Client: The target is a DUF3786 domain-containing protein, with this sequence: MKSNYKVAYDSEWNKLKQLNPTDVERRLNVKYYTDKRQYIVPFFEKDYVLDFDSETIYRKKDGKVPEISDAIIILNYLTYSAEKIINTNKWVSLKEIPNGGALFYPAFYKASILELIKKFGKNINIFEQSALKLGGSYIKFGDKGYEFKVLPKVNICIAVWEGDDEISPNATILFEPSLQHLMHIETIIGVGMCVSNKLISISGN

The starting minibinder is: SLESFSPYYRRLMKIFRESLKGFTIAQLEDMLRKLEAEIAQAKKEGEHPIDILAMQMGAQAVREEIEEKKRTGNDNN

In silico complex, binder last:
């Protein structure tokens, strides 16, 4: 009996099989090896192998199998049919992403930003250590801010403002506006939640 | 369908549905009206069917909560 997430996983693999690998490579800045029937996709700057023969995803260096939610994000990135890509150097919150961003922002806030505040709001050095372990690059934003290369064309920014006895802590998760042309709204949400969850997991419990 | 959505989105939808319980029927009806307008605009602009579906699932969750509140008489539980 398949798990509830297996259907989404298998569906994405079936979509990927229908795509021309040369077009996918060029559009999404990934590599396909015809002789092995494999894509190599950087995810948090680590190479993942997508093997067509087994329909599996694993980290190239050590064979570690990603969580099913991460695997689906990687597959969604490859299978999305972008009609137009508009480059930008601007950061926006989920609220500013059309067609669901504002609707889902409160739930997204509870699932991600609020958890960052709870974990890191009085522990900004631990946030910085976790961000560096996840491969983040420092940016001058917030008390500490970091940019994450989640996928070759997918970057997000996370910043934390440390609180004290008088000032409440804060955090934000920001996206490039171009993501609306690279991913469905649910995948954009998933990327934000994914980075949040990984930072918290790395920090220890 | 819901089965085509990621685990993150499914978790988000659970949180979203739970959050709706804190609204009154009047608030939910206003939310639904705005969301239906956004869906109509997205269709007009030719947005991707899956993005439209995600918003439609949000709208359906709101409709279900309105009907549940009307059925139980609990307007803001």
């Amino acid at each position: 009996m398949k798990s509830n997430y297996k259907v989404a996983y298998d569906s994405e693999w079936n979509k990927l099989k229908q795509l021309n690998p040369t077009d996918v490579e060029r559009r999404l800045n990934v590599k396909y090896y015809t002789d092995k029937r494999q894509y190599i996709v950087p995810f948090f700057e680590k190479d993942y192998v997508l093997d067509f023969d087994s329909e599996t995803i694993y980290r190239k260096k050590d064979g570690k199998v990603p969580e099913i939610s991460d695997a689906i994000i990687i597959l969604n990135y490859l299978t999305y049919s972008a009609e137009k890509i508009i480059n930008t150097n601007k950061w926006v919150s989920l609220k500013e992403i059309p067609n669901g961003g504002a609707l889902f922002y409160p739930a997204f806030y509870k699932a991600s930003i609020l958890e960052l505040i709870k974990k890191f709001g009085k522990n900004i050095n631990i946030f910085e250590q976790s961000a560096l372990k996840l491969g983040g690059s420092y940016i001058k934003f917030g008390d500490k801010g970091y940019e994450f290369k989640v996928l070759p064309k997918v970057n997000i920014c996370i910043a934390v403002w440390e609180g004290d006895d008088e000032i409440s802590p804060n955090a934000t998760i920001l996206f490039e506006p171009s993501l609306q042309h690279l991913m469905h709204i649910e995948t954009i949400i998933g990327v934000g939640m994914c980075v949040s969850n990984k930072l918290i997991s790395i920090s220890g419990n | 369908s819901l089965e085509s959505f990621s685990p993150y989105y499914r978790r988000l939808m659970k949180i979203f549905r739970e959050s709706l319980k804190g609204f009154t029927i009047a608030q939910l009806e206003d939310m639904l009206r705005k969301l239906e307008a956004e869906i109509a605009q997205a269709k007009k602009e030719g947005e991707h069917p899956i993005d439209i579906l995600a918003m439609q699932m949000g709208a359906q969750a709101v409709r279900e909560e309105i009907e549940e509140k009307k059925r139980t008489g609990n307007d803001n539980n």

Consultant: All the structures and outcomes here come from computation rather than experiment.

Client: What does Tyr8Gly do in the binder's first helix?

Consultant: It is expected to hurt. Tyr8 lies against the target's Ser69, Ile73, Gly190, Met193 and Cys194. Glycine has no side chain to offer that patch and can loosen a helix. Either could matter, but the candidate cannot be placed reliably, and the starting design remains the parent.

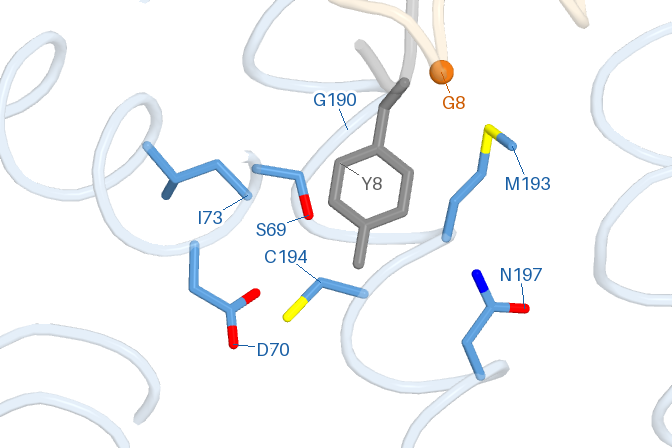
Tyr8Gly near target Ser69, Ile73 and Met193, with the old side chain in gray, the new residue in orange and the target's residues in blue. These views use one predicted model apiece and draw its polar contacts as dashes; a bond that most other predictions lack is treated as absent in the text.

Client: And Arg10Met, in the same helix?

Consultant: Predicted binding is about the same, so the parent stays. Arg10 hydrogen-bonds to the backbone of target Asn4 and rests against Asn4 and Tyr5. Methionine keeps only the Tyr5 contact, which suggests that the hydrogen bond is dispensable.

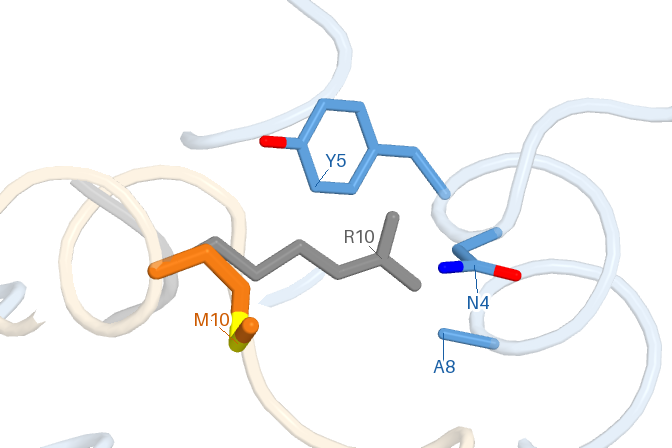
Arg10Met beside target Asn4, Tyr5 and Ala8.

Client: What about reversing a charge in the second helix with Glu38Arg?

Consultant: Little change is expected, and it is not kept. Glu38 only grazes the target's loop at Asn99 and Gly100. Arginine forms a hydrogen bond to Asn99, with no evident net benefit.

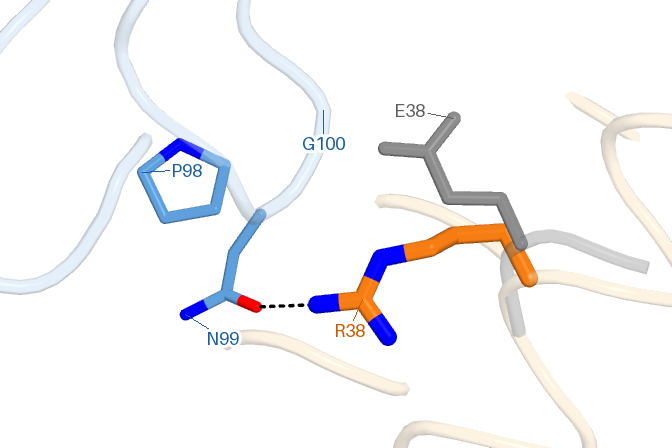
Glu38Arg beside target Pro98, Asn99 and Gly100.

Client: How does Arg10Gln fare?

Consultant: This candidate is predicted to bind more tightly and becomes the parent. Glutamine keeps the contact with target Tyr5 and gives up Asn4, while binder Phe16 loses its contact with target Phe104. Methionine also touches Tyr5, so the contacts do not explain the gain. A neutral, polar side chain may simply suit this spot.

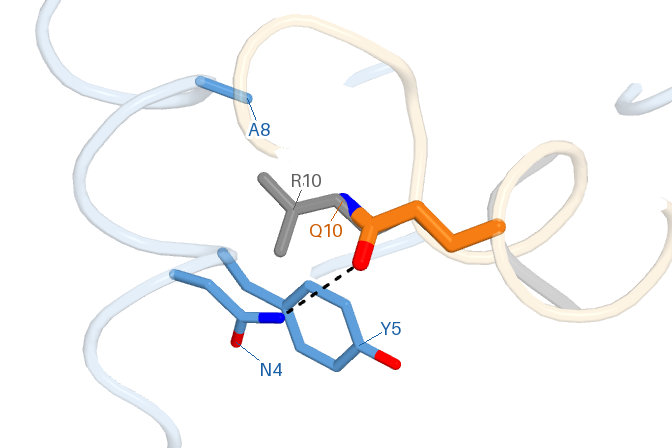
Arg10Gln with target Asn4, Tyr5 and Ala8.

Client: On that parent, what about Tyr8Gly with Gln10Lys?

Consultant: The pair is expected to hurt badly and is dropped. It removes the tyrosine's packing around target Met193 and returns a positive charge to the position facing target Tyr5. No dependable structure shows what the lysine does there.

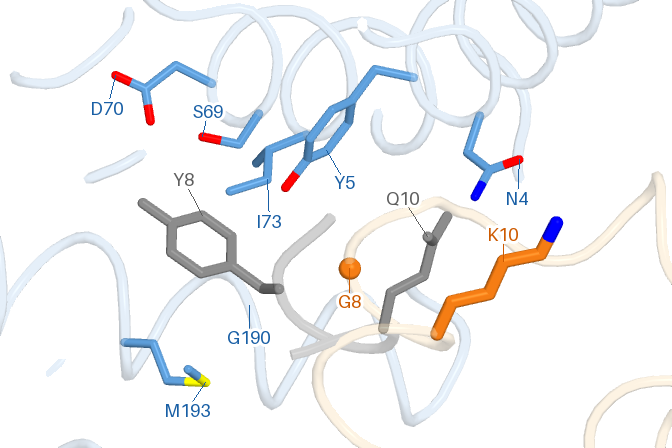
Tyr8Gly and Gln10Lys near target Asn4, Tyr5, Ser69 and Met193.

Client: Take Glu3Trp and Phe5Tyr in the opening loop, plus Phe16Met in the first helix.

Consultant: Binding is predicted to be much weaker, so none is kept. In the parent, Glu3, Phe5 and Phe16 touch target Val7, Glu186 and Leu103, respectively. The mutations add bulk to the loop and swap a helix ring for a flexible chain, but the new contacts are uncertain and no single change can be blamed.

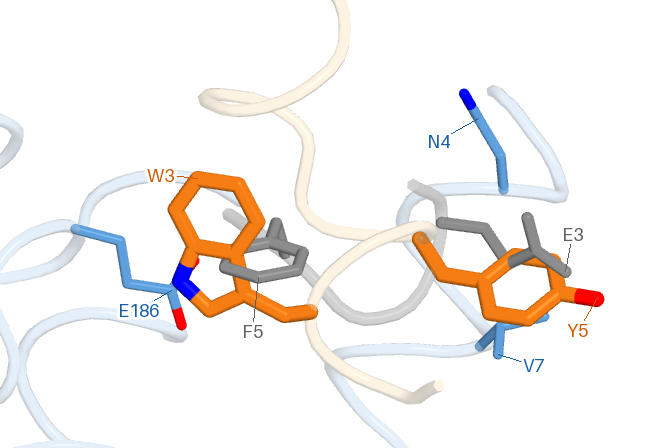
Glu3Trp and Phe5Tyr, laid onto the parent's pose, near target Asn4, Val7 and Glu186.

Client: What of Tyr8Met, Gln10Lys and Leu12Phe together?

Consultant: They are expected to hurt, leaving the parent unchanged. Leu12 sits in a hydrophobic patch formed by target Phe104, Ala107, Phe108 and Ile189. Phenylalanine might crowd it, though that is a guess, given two other mutations and no trustworthy model of the complex.

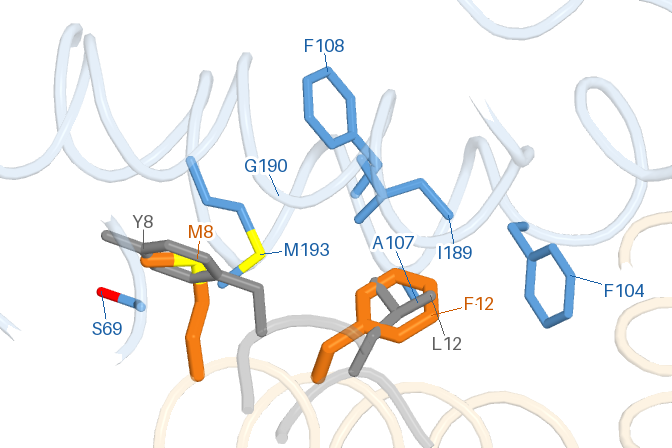
Tyr8Met and Leu12Phe with target Phe104, Phe108, Ile189 and Met193.

Client: And Ser6Tyr, Tyr8Leu and Arg11His?

Consultant: That candidate is predicted to bind far more weakly and is set aside. In the parent, Ser6, just before the first helix, hydrogen-bonds through its backbone to target Glu186, while Arg11 brushes target Met193 and Asn197. Changing both along with Tyr8 may disturb how the helix seats, but the resulting arrangement is unresolved.

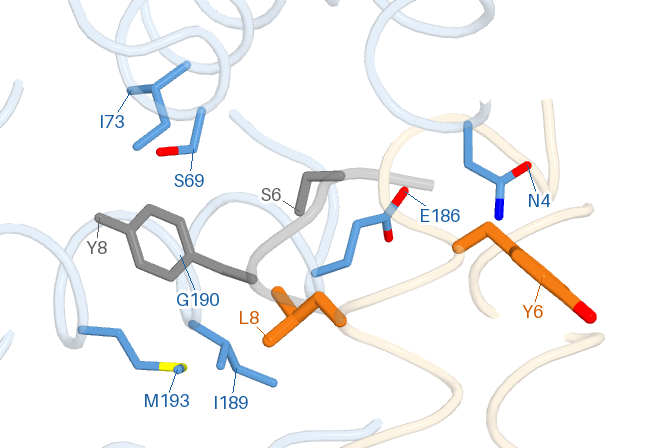
Tyr8Leu and Ser6Tyr near target Ser69, Glu186 and Met193.

Client: Suppose Tyr8Asn is paired with Glu47Asn.

Consultant: Weaker binding is predicted, so the parent stands. The pair replaces both the ring lying against target Met193 and a loop glutamate that hydrogen-bonds to target Asn99. Where the asparagines end up is unclear, as is which costs more.

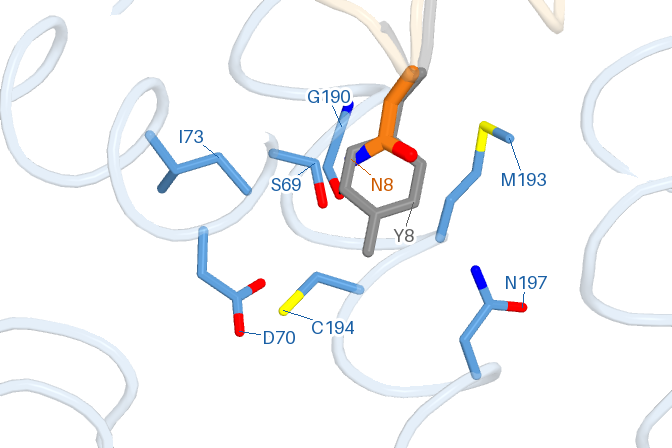
Tyr8Asn among target Ser69, Ile73, Met193 and Cys194.

Client: What does Tyr9Phe do in the first helix?

Consultant: It is expected to help greatly, and this is the new parent. Tyr9 contacts target Phe104 and Glu186; phenylalanine keeps both and adds Ile189. Only a hydroxyl is removed, so the likely explanation is that a purely nonpolar ring settles better against this largely hydrophobic surface.

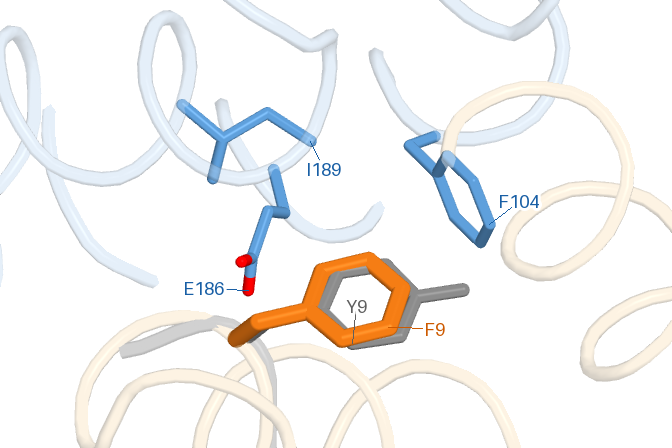
Tyr9Phe with target Phe104, Glu186 and Ile189.

Client: How about Phe9Asn, with Ile50Asn and Met55Lys in the third helix?

Consultant: Much weaker binding is predicted, and they are not carried forward. Asn9 hydrogen-bonds to the backbone of target Glu186 but loses Phe104 and Ile189. Asn50 adds a hydrogen bond to target His184, and Lys55 keeps target Asn99 but loses Gly100. Binder Phe5 and Ser6 also let go of Glu186. The new hydrogen bonds apparently cannot repay the lost packing.

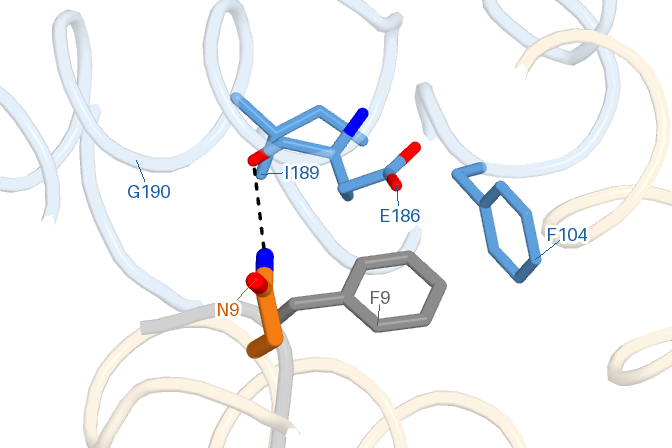
Phe9Asn beside target Phe104, Glu186, Ile189 and Gly190.

Client: What happens with Glu3Phe and Phe16Leu?

Consultant: They are expected to hurt, so both are dropped. Glu3 only skims the target in this parent, and Phe3 finds no lasting contact. Leu16 touches target Phe104, whereas Phe16 touches Leu103. Phe104 also loses binder Met13 and gains binder Ala54. That reshuffling may be unfavorable, but neither mutation is tested alone.

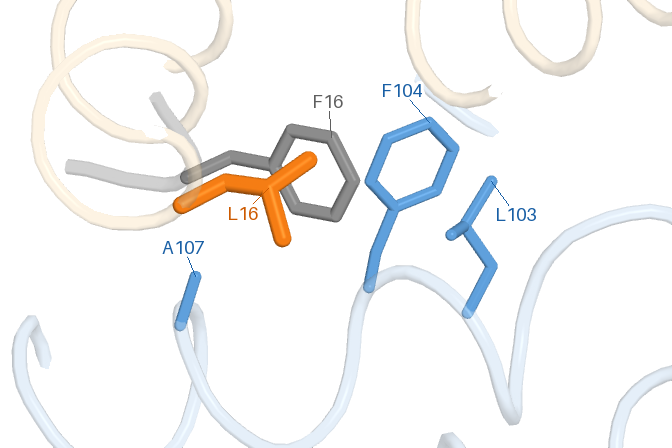
Phe16Leu near target Leu103, Phe104 and Ala107.

Client: And Phe16His with Leu35Ala in the second helix?

Consultant: This pair is predicted to bind more tightly, and both join the parent. His16 has only a glancing contact with target Leu103, which Phe16 rests against, while Ala35 retains the leucine's contact with it. Binder Glu38 now hydrogen-bonds to the backbone of target Asn99 and Gly100, although binder Glu47 loses its bond to Asn99. Less bulk may let the second helix settle against that loop.

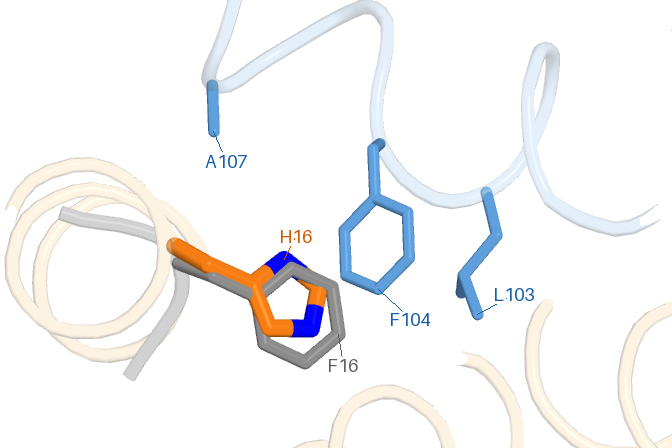
Phe16His near target Leu103, Phe104 and Ala107.

Client: What does Ser19Gln do, further along the first helix?

Consultant: It is expected to make little difference and is not kept. Ser19 has no stable contact, whereas glutamine touches target Pro106 and hydrogen-bonds to the backbone of Pro106 and Ala107. The cost of taking polar groups out of water may offset those bonds.

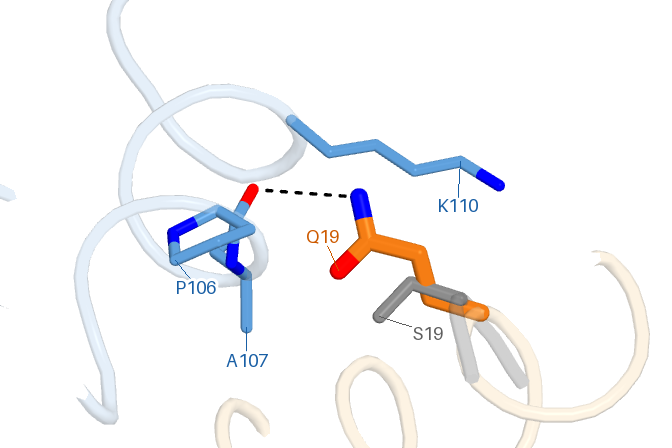
Ser19Gln beside target Pro106, Ala107 and Lys110.

Client: And Met13Tyr, in that same helix?

Consultant: Predicted binding hardly moves, so Met13 stays. Tyrosine gives up the methionine's contact with target Phe104, but binder His16 picks up that ring, perhaps compensating.

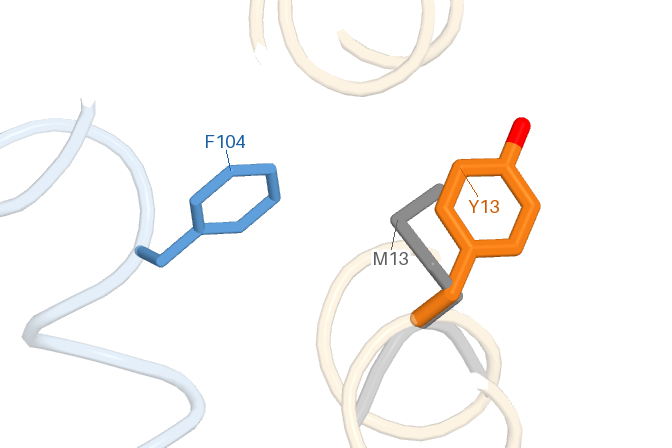
Met13Tyr with target Phe104.

Client: How does Phe9Glu fare?

Consultant: It is expected to hurt severely, and Phe9 is retained. Glutamate loses the packing against target Phe104 and Ile189 and puts a negative charge beside target Glu186. Binder Asp51 also ends up near that acid, while binder Phe5 and Ser6 lose their hold on it. Repulsion probably compounds the loss of the ring.

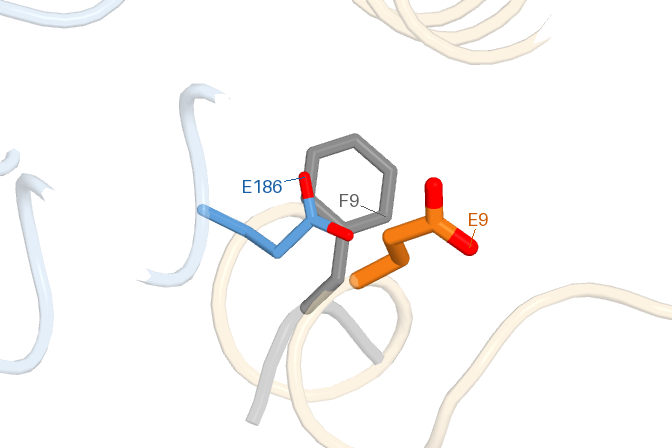
Phe9Glu beside target Glu186, with the parent laid onto the new pose.

Client: What about Glu3Asp in the opening loop?

Consultant: No real change is predicted, and the parent stays. Glu3 touches target Asn4 in this parent; the shorter aspartate keeps the charge but only grazes Asn4, Val7 and Ala8. That contact seems to contribute little.

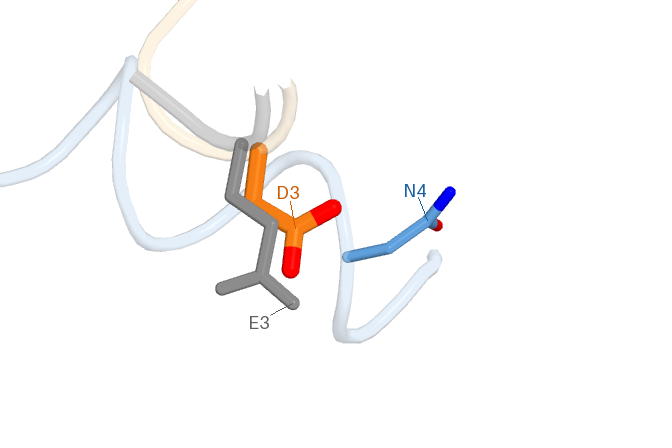
Glu3Asp near target Asn4.

Client: And Tyr8Ser, Arg11Ile and Ser19Val, all in the first helix?

Consultant: Together they are expected to help, and all are kept. Of the tyrosine's partners, Ser8 retains only target Met193, which Ile11 contacts as the arginine does in the parent. Val19 gains packing against target Pro106, Ala107 and Lys110. Elsewhere, binder His16 gains target Leu103, while binder Phe9 loses Ile189 and binder Leu12 loses Met193. The new nonpolar side chains may outweigh the lost ring, but no mutation can be credited alone.

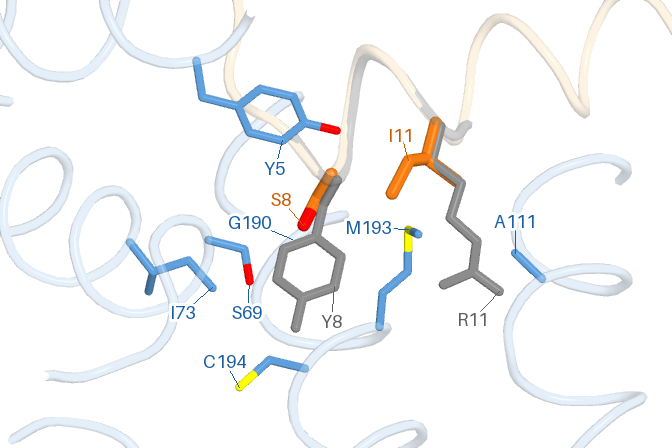
Tyr8Ser and Arg11Ile among target Ser69, Ile73, Ala111 and Met193.

Client: Which candidate is best overall?

Consultant: That one, which is predicted to bind far more tightly than the start. It carries Tyr8Ser, Tyr9Phe, Arg10Gln, Arg11Ile, Phe16His, Ser19Val and Leu35Ala.

Its sequence is: SLESFSPSFQILMKIHREVLKGFTIAQLEDMLRKAEAEIAQAKKEGEHPIDILAMQMGAQAVREEIEEKKRTGNDNN

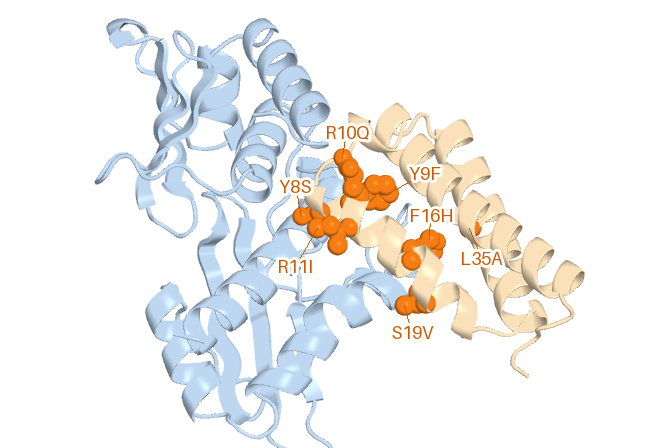
The final complex, with the target in pale blue, the binder in pale orange and the side chains that differ from the start as orange spheres.

Client: So what does this target want from a binder?

Consultant: The predictions favor a first helix with a nonpolar face against the target's Phe104, Ala107, Phe108, Ile189 and Met193. The clearest preference is phenylalanine at binder position 9. Leu12 and Ile15 continue that face, and Ile11 and Val19 are favored as a set with Ser8. Neutral glutamine is preferred at position 10, and the smaller His16 and Ala35 are favored as a pair.

Polar contacts surround this face in the model: binder Ser6 bonds to target Glu186, binder Glu38 and Glu47 to the target's Asn99 loop, and binder Asp51 to target His184 and the Ile185 backbone. Their individual worth is not established.

The predictions argue against a polar or acidic residue at position 9, and against trading hydrophobic packing for hydrogen bonds. Position 8 calls for care: every candidate lacking the tyrosine fares worse except the one combining serine with Ile11 and Val19, so the ring appears replaceable only in a suitable context.